Residue replacements in a minibinder designed against acyl-CoA thioesterase FadM

The target was acyl-CoA thioesterase FadM from Paracoccaceae.

Target sequence: MQPMRFIVGSRDCDELGHLNVSGYIYYCNRAGSAFMRDIGWPPGQGNGGRRYSFAAVHVVSDYLAEVREGQAILVRAGVAKIGGKSVTFDNRITLEDGTPVFRSLWKSALMDLDTRRAVEVPDDLRSALEVGLVARYWGK

Starting binder sequence: MSFRLEVDLSGLNEEMDKEFEKALEENPEFKEYLKKNGLSTKNPSPYEKQFYLIMYKFWKKMQ

A model of the two together, with the target as the first chain:
Amino acid sequence: MQPMRFIVGSRDCDELGHLNVSGYIYYCNRAGSAFMRDIGWPPGQGNGGRRYSFAAVHVVSDYLAEVREGQAILVRAGVAKIGGKSVTFDNRITLEDGTPVFRSLWKSALMDLDTRRAVEVPDDLRSALEVGLVARYWGK
Amino acid sequence: MSFRLEVDLSGLNEEMDKEFEKALEENPEFKEYLKKNGLSTKNPSPYEKQFYLIMYKFWKKMQ
């Protein structure tokens, strides 16, 4: 998947000019939403008439380096694992030179928006998500 | 300096609306952060609420 590029703005930073803790997550969500739209499954909207959405159940984030206002970042949305009723998303941020600054794993249940229950990942969604499976060659 | 933060959301869905409203009401600086980034807090979708609440939980751990 092609990364999304952002310039970190002052509105994303704390008083010291560093990207705040929530800002890393914000940029990852923008890339994740774009990834889901690109594979035909826009957030909050069914594919094939199904009203499904992912609900995060566990999020772990590694803050590997500080990012300052004005720096460019590359954000990669990916898929670490496709389970039965869940998907683990793998989001990474680097500087343009490849320096790792952030990694986040999001275990998410696939929820039916009408019944509010977890459902099996259907075969068409599973196949769509497979294009985003991170190889171990992200290797960082 | 590197560090790890994590949140468990497995019980959240039933209380998400209440937790979201409480987070914004009790933390005006976080509400202002969302506004500065062009993120509307008026009538957010369930997906948006979840996302903002996750951002809040990580932000709160650093307060």
């Amino acid at each position: 998947m092609q990364p999304m590029r952002f310039i970190v703005g002052s509105r994303d930073c704390d008083e010291l000019g560093h990207l705040n803790v929530s800002g890393y997550i914000y940029y990852c969500n923008r890339a994740g939403s774009a990834f889901m739209r690109d594979i035909g499954w826009p957030p909050g909207q069914g594919n094939g008439g199904r009203r499904y959405s992912f609900a995060a159940v566990h999020v772990v984030s590694d803050y590997l380096a500080e990012v300052r206002e004005g720096q460019a970042i590359l954000v990669r949305a990916g898929v670490a694992k496709i389970g039965g009723k869940s998907v683990t998303f793998d989001n990474r941020i680097t500087l343009e030179d490849g320096t790792p600054v952030f990694r986040s794993l999001w275990k998410s249940a696939l929820m039916d928006l009408d019944t509010r229950r977890a459902v099996e990942v259907p075969d068409d969604l599973r196949s769509a998500l497979e294009v985003g499976l991170v190889a171990r060659y992200w290797g960082k | 300096m590197s560090f790890r933060l994590e949140v468990d959301l497995s019980g959240l869905n039933e209380e998400m609306d209440k937790e979201f409203e409480k987070a914004l009401e009790e933390n005006p600086e976080f509400k202002e952060y969302l506004k500065k980034n062009g993120l509307s807090t008026k009538n957010p979708s369930p997906y948006e609420k979840q996302f903002y609440l996750i951002m809040y939980k990580f932000w709160k751990k650093m307060q």

All structures and outcomes described here were predicted by computation, and none was verified by measurement.

Against the target, the Asp8→Asn mutant was predicted to perform far better than the starting design. On the binder's strand, Asp8 had only grazed target Val57 and His58, whereas Asn8 formed a hydrogen bond with His58. Nearby, binder Leu12 settled against target Ala55, although binder Asn13 lost its backbone hydrogen bond to target Arg116. Closer engagement of the strand may have contributed to the gain. This mutant became the current lead.

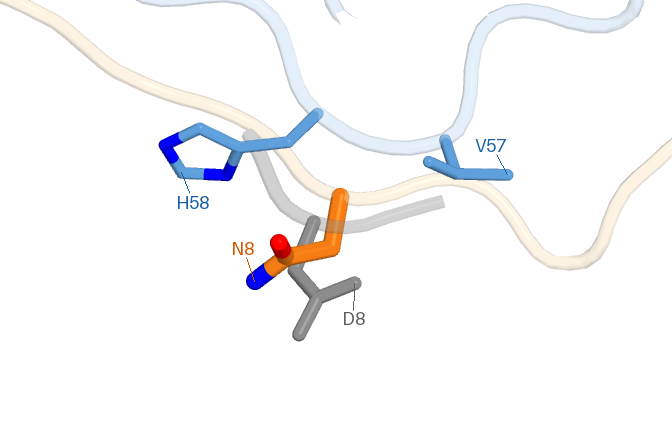
Asp8→Asn beside target Val57 and His58, with the old side chain in gray, the new one in orange and target residues in blue. Only one of the repeated predictions is pictured each time, with dashes for its possible hydrogen bonds; the discussion ignores those that don't recur across predictions.

Leu39→Asn was predicted to make the binder looser than the current lead. Leu39, in the loop after the binder's second helix, had rested on target Tyr26, which asparagine scarcely reached. Binder Gln50 also lost its hydrogen bond to the backbone of target Phe54. A polar amide was probably a poorer partner for the aromatic ring than a hydrocarbon side chain, and Leu39 was retained.

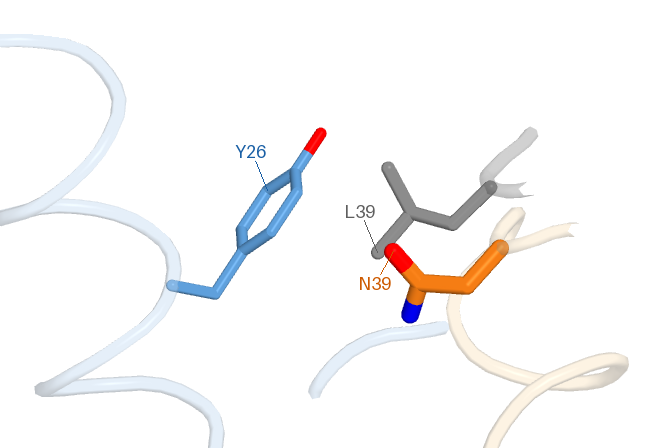
Leu39→Asn beside target Tyr26.

Compared with the current lead, Asn8→Leu/Lys36→Gln gave about equivalent predicted binding. Leu8 lay against target His58 instead of hydrogen bonding to it. In the second helix, Gln36 gave up the backbone hydrogen bond between Lys36 and target Arg11, while binder Asn37 gained a hydrogen bond to target Asp12. These exchanges may have balanced out, and the hydrogen bond from position 8 appeared dispensable here. Neither replacement was kept.

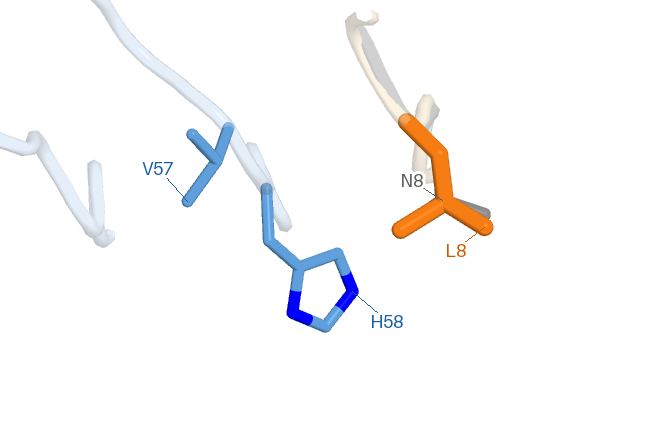
Asn8→Leu beside target Val57 and His58.

The Glu6→Met/Phe51→Ile mutant performed far worse in the model than the current lead and was discarded. On the strand, Glu6 had hydrogen bonded to target His58 and touched Val60. In the third helix, Phe51 had covered target Ile25, Tyr26 and Asn29. The mutant could not be placed reliably on the target, so its contacts were unknown. Loss of the carboxylate, the broad aromatic ring or both could have been responsible.

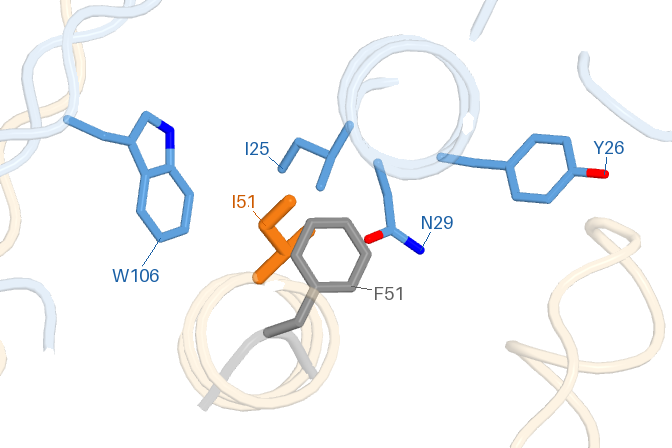
Phe51→Ile with target Ile25, Tyr26, Asn29 and Trp106.

Phe51→Glu/Ile54→Val was expected to make the binder much looser than the current lead. Glu51 formed a salt bridge with target Arg30 and still touched Asn29, but no longer covered Ile25 or Tyr26. One helical turn away, Val54 preserved the contacts with target Val59 and Trp106 and added Ile25. Hydrogen bonds to target His58 and Asn29 were lost elsewhere. The salt bridge apparently could not offset the losses, and the pair was rejected.

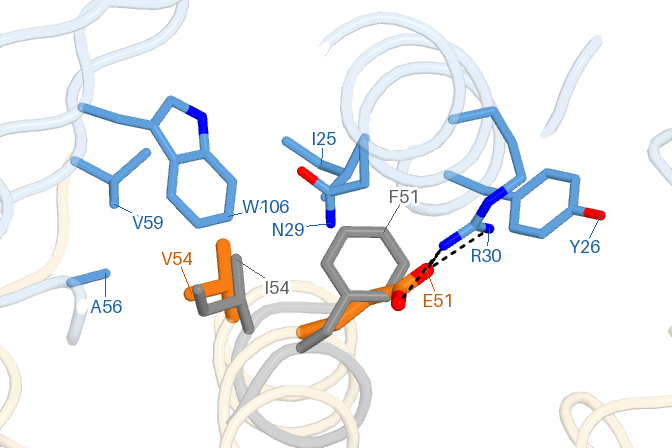
Phe51→Glu/Ile54→Val with target Ile25, Tyr26, Asn29, Arg30, Val59 and Trp106.

Relative to the current lead, predicted binding of Arg4→Glu/Phe51→Arg was far weaker. Arg4, on the strand, had lain over target Val60 and formed a salt bridge with target Asp62. The mutant had no dependable bound structure, but Glu4 would presumably face a like charge, and Arg51 would bring a charge onto the largely nonpolar surface of target Ile25 and Tyr26. The lead was unchanged.

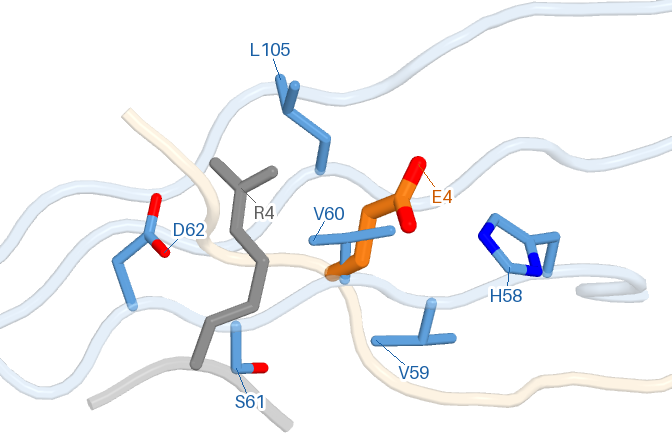
Arg4→Glu laid onto the earlier design's pose, with nearby target residues including Val60, Ser61 and Asp62.

Against the target, the Gly11→Lys/Asn13→Asp mutant was computed to perform far worse than the current lead. Both original residues, in the loop after the strand, had made only marginal contact. Lys11 reached target Val57 and Met111, and Asp13 made a backbone hydrogen bond to target Arg116, but binder Val7 and Ile54 stopped packing against target Val59. Glycine allows backbone shapes that other residues resist, so its removal may have strained the loop. The mutant was set aside.

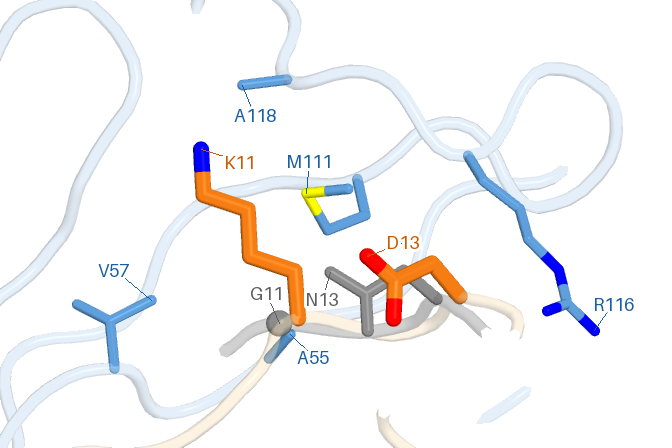
Gly11→Lys/Asn13→Asp with target Ala55, Val57, Met111, Arg116 and Ala118.

Ser2→Lys/Leu12→Phe was predicted to make the binder tighter than the current lead. At the start of the strand, Lys2 touched target Leu64 as serine had. In the loop, Phe12 kept leucine's contacts with target Ala55, Met111 and Arg116 and extended to Ser53, Phe54 and Leu113. Fuller coverage of this mostly nonpolar patch plausibly outweighed contacts lost at target Arg11, Asn20 and Ile25, although neither replacement was tested alone. Both were carried forward in the new lead.

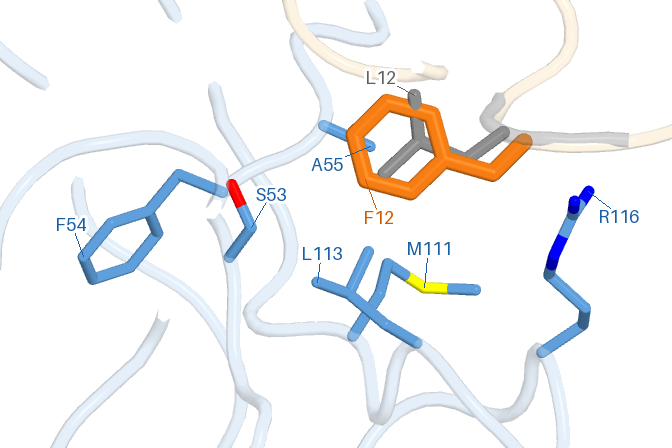
Leu12→Phe with target Ser53, Phe54, Ala55, Met111, Leu113 and Arg116.

Compared with the current lead, Leu9→Phe/Ile54→Lys gave far weaker modelled binding and was dropped. Leu9, at the end of the strand, had contacted target Ala56 and paired with the backbone of Val57, while binder Ile54 had sat against target Val59 and Trp106. No credible complex emerged for the mutant. Crowding by the larger ring and burial of a lysine charge among hydrophobic groups were both possible causes.

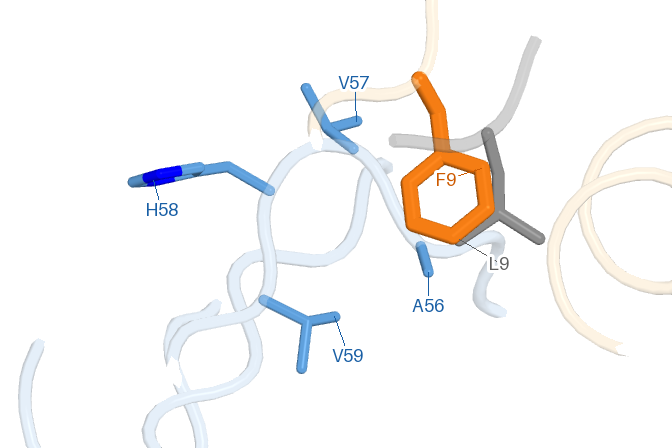
Leu9→Phe with target Ala56, Val57, His58 and Val59.

The Phe12→Leu/Tyr33→Phe mutant was predicted to perform far worse than the current lead. Leu12 held no persistent contact with the patch that Phe12 had occupied, and binder Asn8 lost its hydrogen bond to target His58. In the second helix, Phe33 leaned on target Ser22, which tyrosine had only brushed. Because leucine had reached the patch in an earlier lead, its smaller size did not by itself explain the disengagement. The lead was retained.

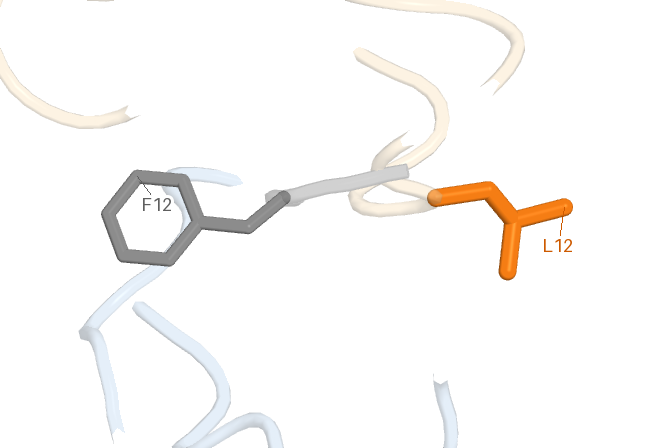
Phe12→Leu, with the old binder laid onto the new pose and no target residue close enough to be drawn.

Phe3→Tyr was expected to leave the binder neither tighter nor looser than the current lead. Both residues lay against target Tyr63 and paired with its backbone. The added hydroxyl found no new partner, suggesting that either ring served at this strand position. Phe3 was kept.

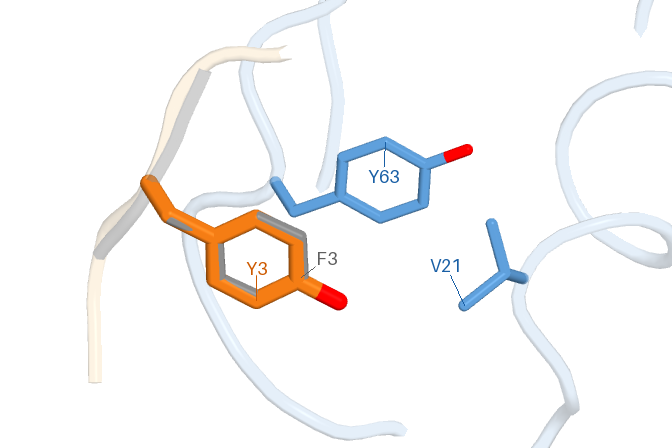
Phe3→Tyr beside target Val21 and Tyr63.

Relative to the current lead, computed binding of Asn8→Phe/Phe12→Glu was far weaker. Phe8 rested against target His58 without the former hydrogen bond, and Glu12 sustained none of the contacts of Phe12. A carboxylate was probably ill suited to target Ala55, Met111 and Leu113, though a cost at position 8 could not be excluded. Neither replacement was adopted.

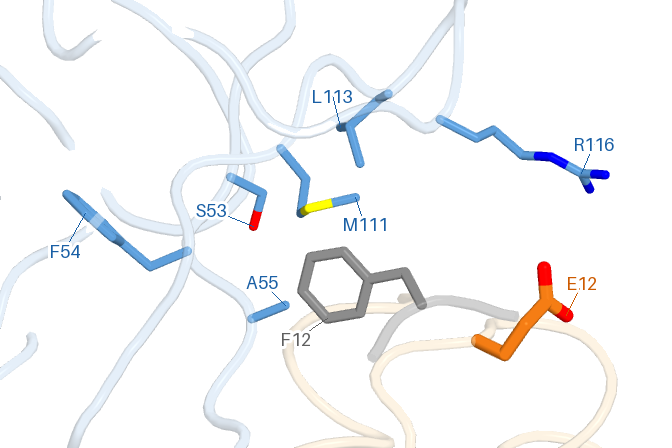
Phe12→Glu with target Ser53, Phe54, Ala55, Met111, Leu113 and Arg116.

Against the target, the Tyr47→His/Met55→Glu mutant was predicted to perform far worse than the current lead and was discarded. In the third helix, Tyr47 had hydrogen bonded to target Asn29 and Ser33 while lying on Pro43 and Gly44, and Met55 had fitted against target Ser22, Ile25 and Tyr26. The mutant's position on the target was too uncertain to interpret. Histidine may have been too short to replace tyrosine, or glutamate too polar for the methionine site.

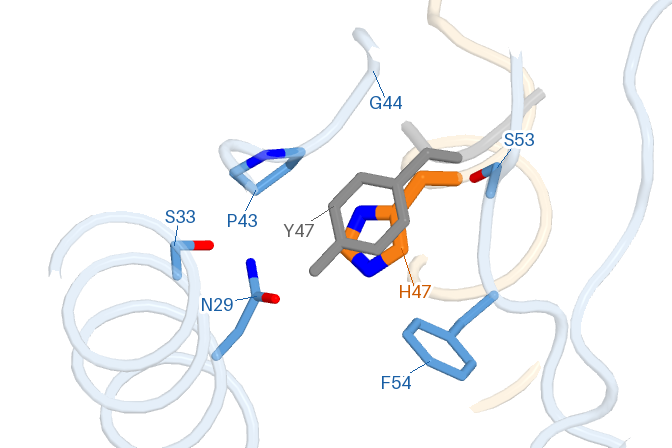
Tyr47→His with target Asn29, Ser33, Pro43, Gly44, Ser53 and Phe54.

Leu5→Ala/Val7→Leu made the modelled binder much looser than the current lead. Backbone pairing with target Ser61 and Val59 survived, but Ala5 lacked leucine's contact with target Tyr63, and binder Asn8 no longer hydrogen bonded to target His58. New contacts from binder Tyr33 and Lys36 did not compensate. The strand thus appeared to depend on side-chain fit as well as backbone pairing, and the mutant was rejected.

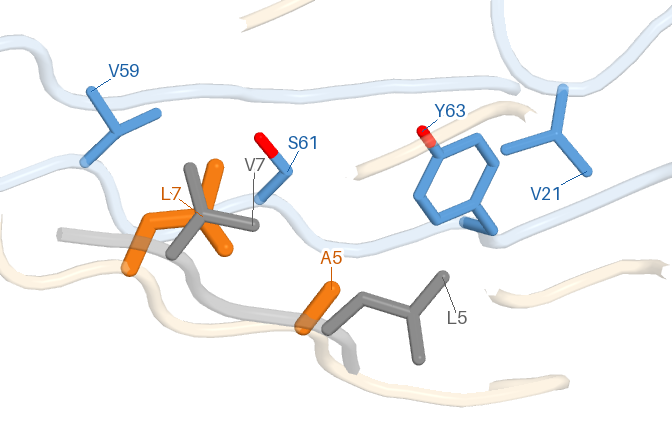
Leu5→Ala/Val7→Leu with target Val21, Val59, Ser61 and Tyr63.

Compared with the current lead, Val7→Tyr/Asn37→Arg gave far weaker predicted binding. Tyr7 maintained backbone pairing with target Val59. Asn37 had touched target Arg11 and Tyr26, whereas Arg37 kept Tyr26 and formed a salt bridge with target Asp12. Elsewhere, binder Tyr33 gained hydrogen bonds, while binder Tyr47 and Met55 lost contacts with target Ser33 and Ile25, respectively. These mixed changes did not account for so large a decline. The lead was unchanged.

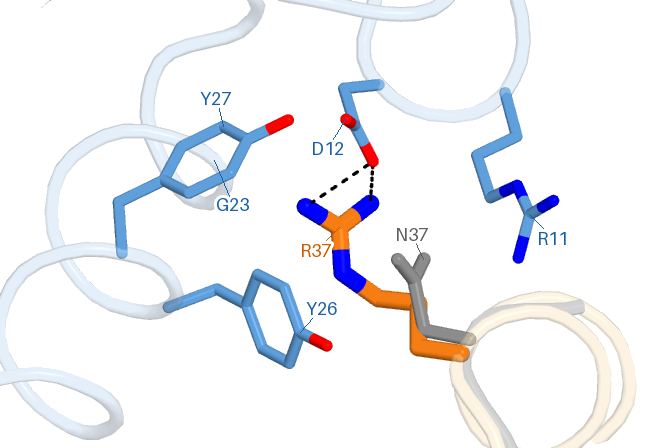
Asn37→Arg with target Arg11, Asp12, Gly23, Tyr26 and Tyr27.

The Val7→Ile/Phe12→Leu mutant was computed to perform worse than the current lead. Ile7 added side-chain contact with target Val59. Leu12 still reached target Ala55, Met111 and Arg116 but left Ser53, Phe54 and Leu113 uncovered. The result was consistent with a preference for the larger ring at position 12, without isolating it. Neither replacement was kept.

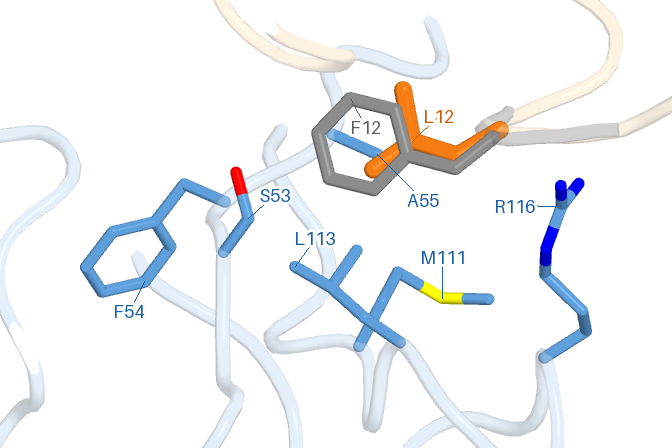
Phe12→Leu with target Ser53, Phe54, Ala55, Met111, Leu113 and Arg116.

Asn8→Asp/Gln50→Asn was predicted to make the binder tighter than the current lead. The restored Asp8 now hydrogen bonded to target His58, showing that this modelled contact did not require asparagine. In the third helix, Asn50 lost glutamine's hydrogen bond to the backbone of target Phe54 but kept that to Ala56, along with packing against Ala55 and Ala56. Binder Ile54 gained contact with target Ala56, so the shorter amide may have let the helix sit more snugly, although the two effects were not separated. Both replacements were adopted.

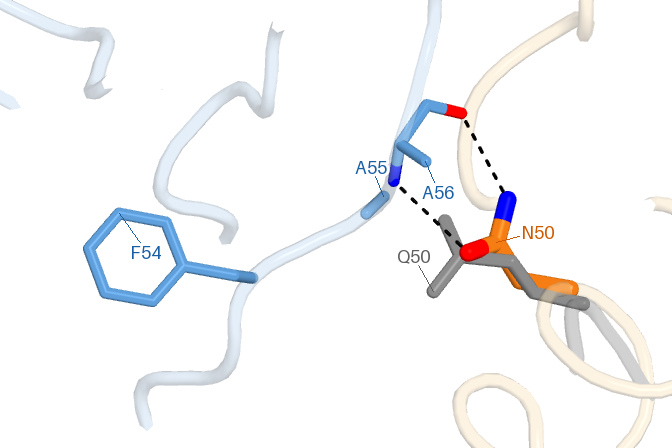
Gln50→Asn with target Phe54, Ala55 and Ala56.

This mutant was the best design overall. It had a confidently modelled interface and was predicted to perform far better than the starting design. With position 8 back to aspartate, its net replacements were Ser2→Lys/Leu12→Phe/Gln50→Asn.

Final binder sequence: MKFRLEVDLSGFNEEMDKEFEKALEENPEFKEYLKKNGLSTKNPSPYEKNFYLIMYKFWKKMQ

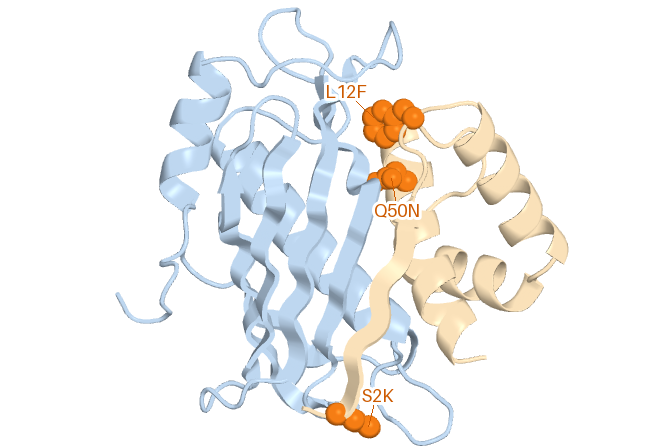
The final complex, with the target in pale blue, the binder in pale orange and the side chains that differ from the start as orange spheres.

Overall, the predictions favored a binder whose strand paired through positions 3, 5, 7 and 9 with the backbone of target Tyr63, Ser61, Val59 and Val57. The preferred side chains there were phenylalanine or tyrosine at 3, leucine at 5 and 9, and compact valine at 7. On the strand's other face, Arg4 complemented target Asp62, and Glu6 and Asp8 hydrogen bonded to target His58, although the best residue at 8 appeared to depend on context. In the loops, the favored designs placed aromatic Phe12 on target Ala55, Met111 and Leu113, and hydrophobic Leu39 on target Tyr26. In the third helix, Tyr47 and the short amide Asn50 supplied hydrogen bonds, while hydrophobic Phe51, Ile54 and Met55, with the unvaried Phe58 and Met62, covered target Val21, Ile25, Tyr26, Val59 and Trp106.

The predictions disfavored mutants with a charge at binder position 12, 51, 54 or 55, a reversed charge at 4, a polar amide at 39, a truncated side chain at 5, or added bulk at 7, 9 or 11. Most of this evidence came from paired replacements, so individual contributions remained uncertain. New salt bridges did not rescue either mutant that formed them, and the preferred designs combined an intact paired strand with broad coverage of the target's nonpolar surface.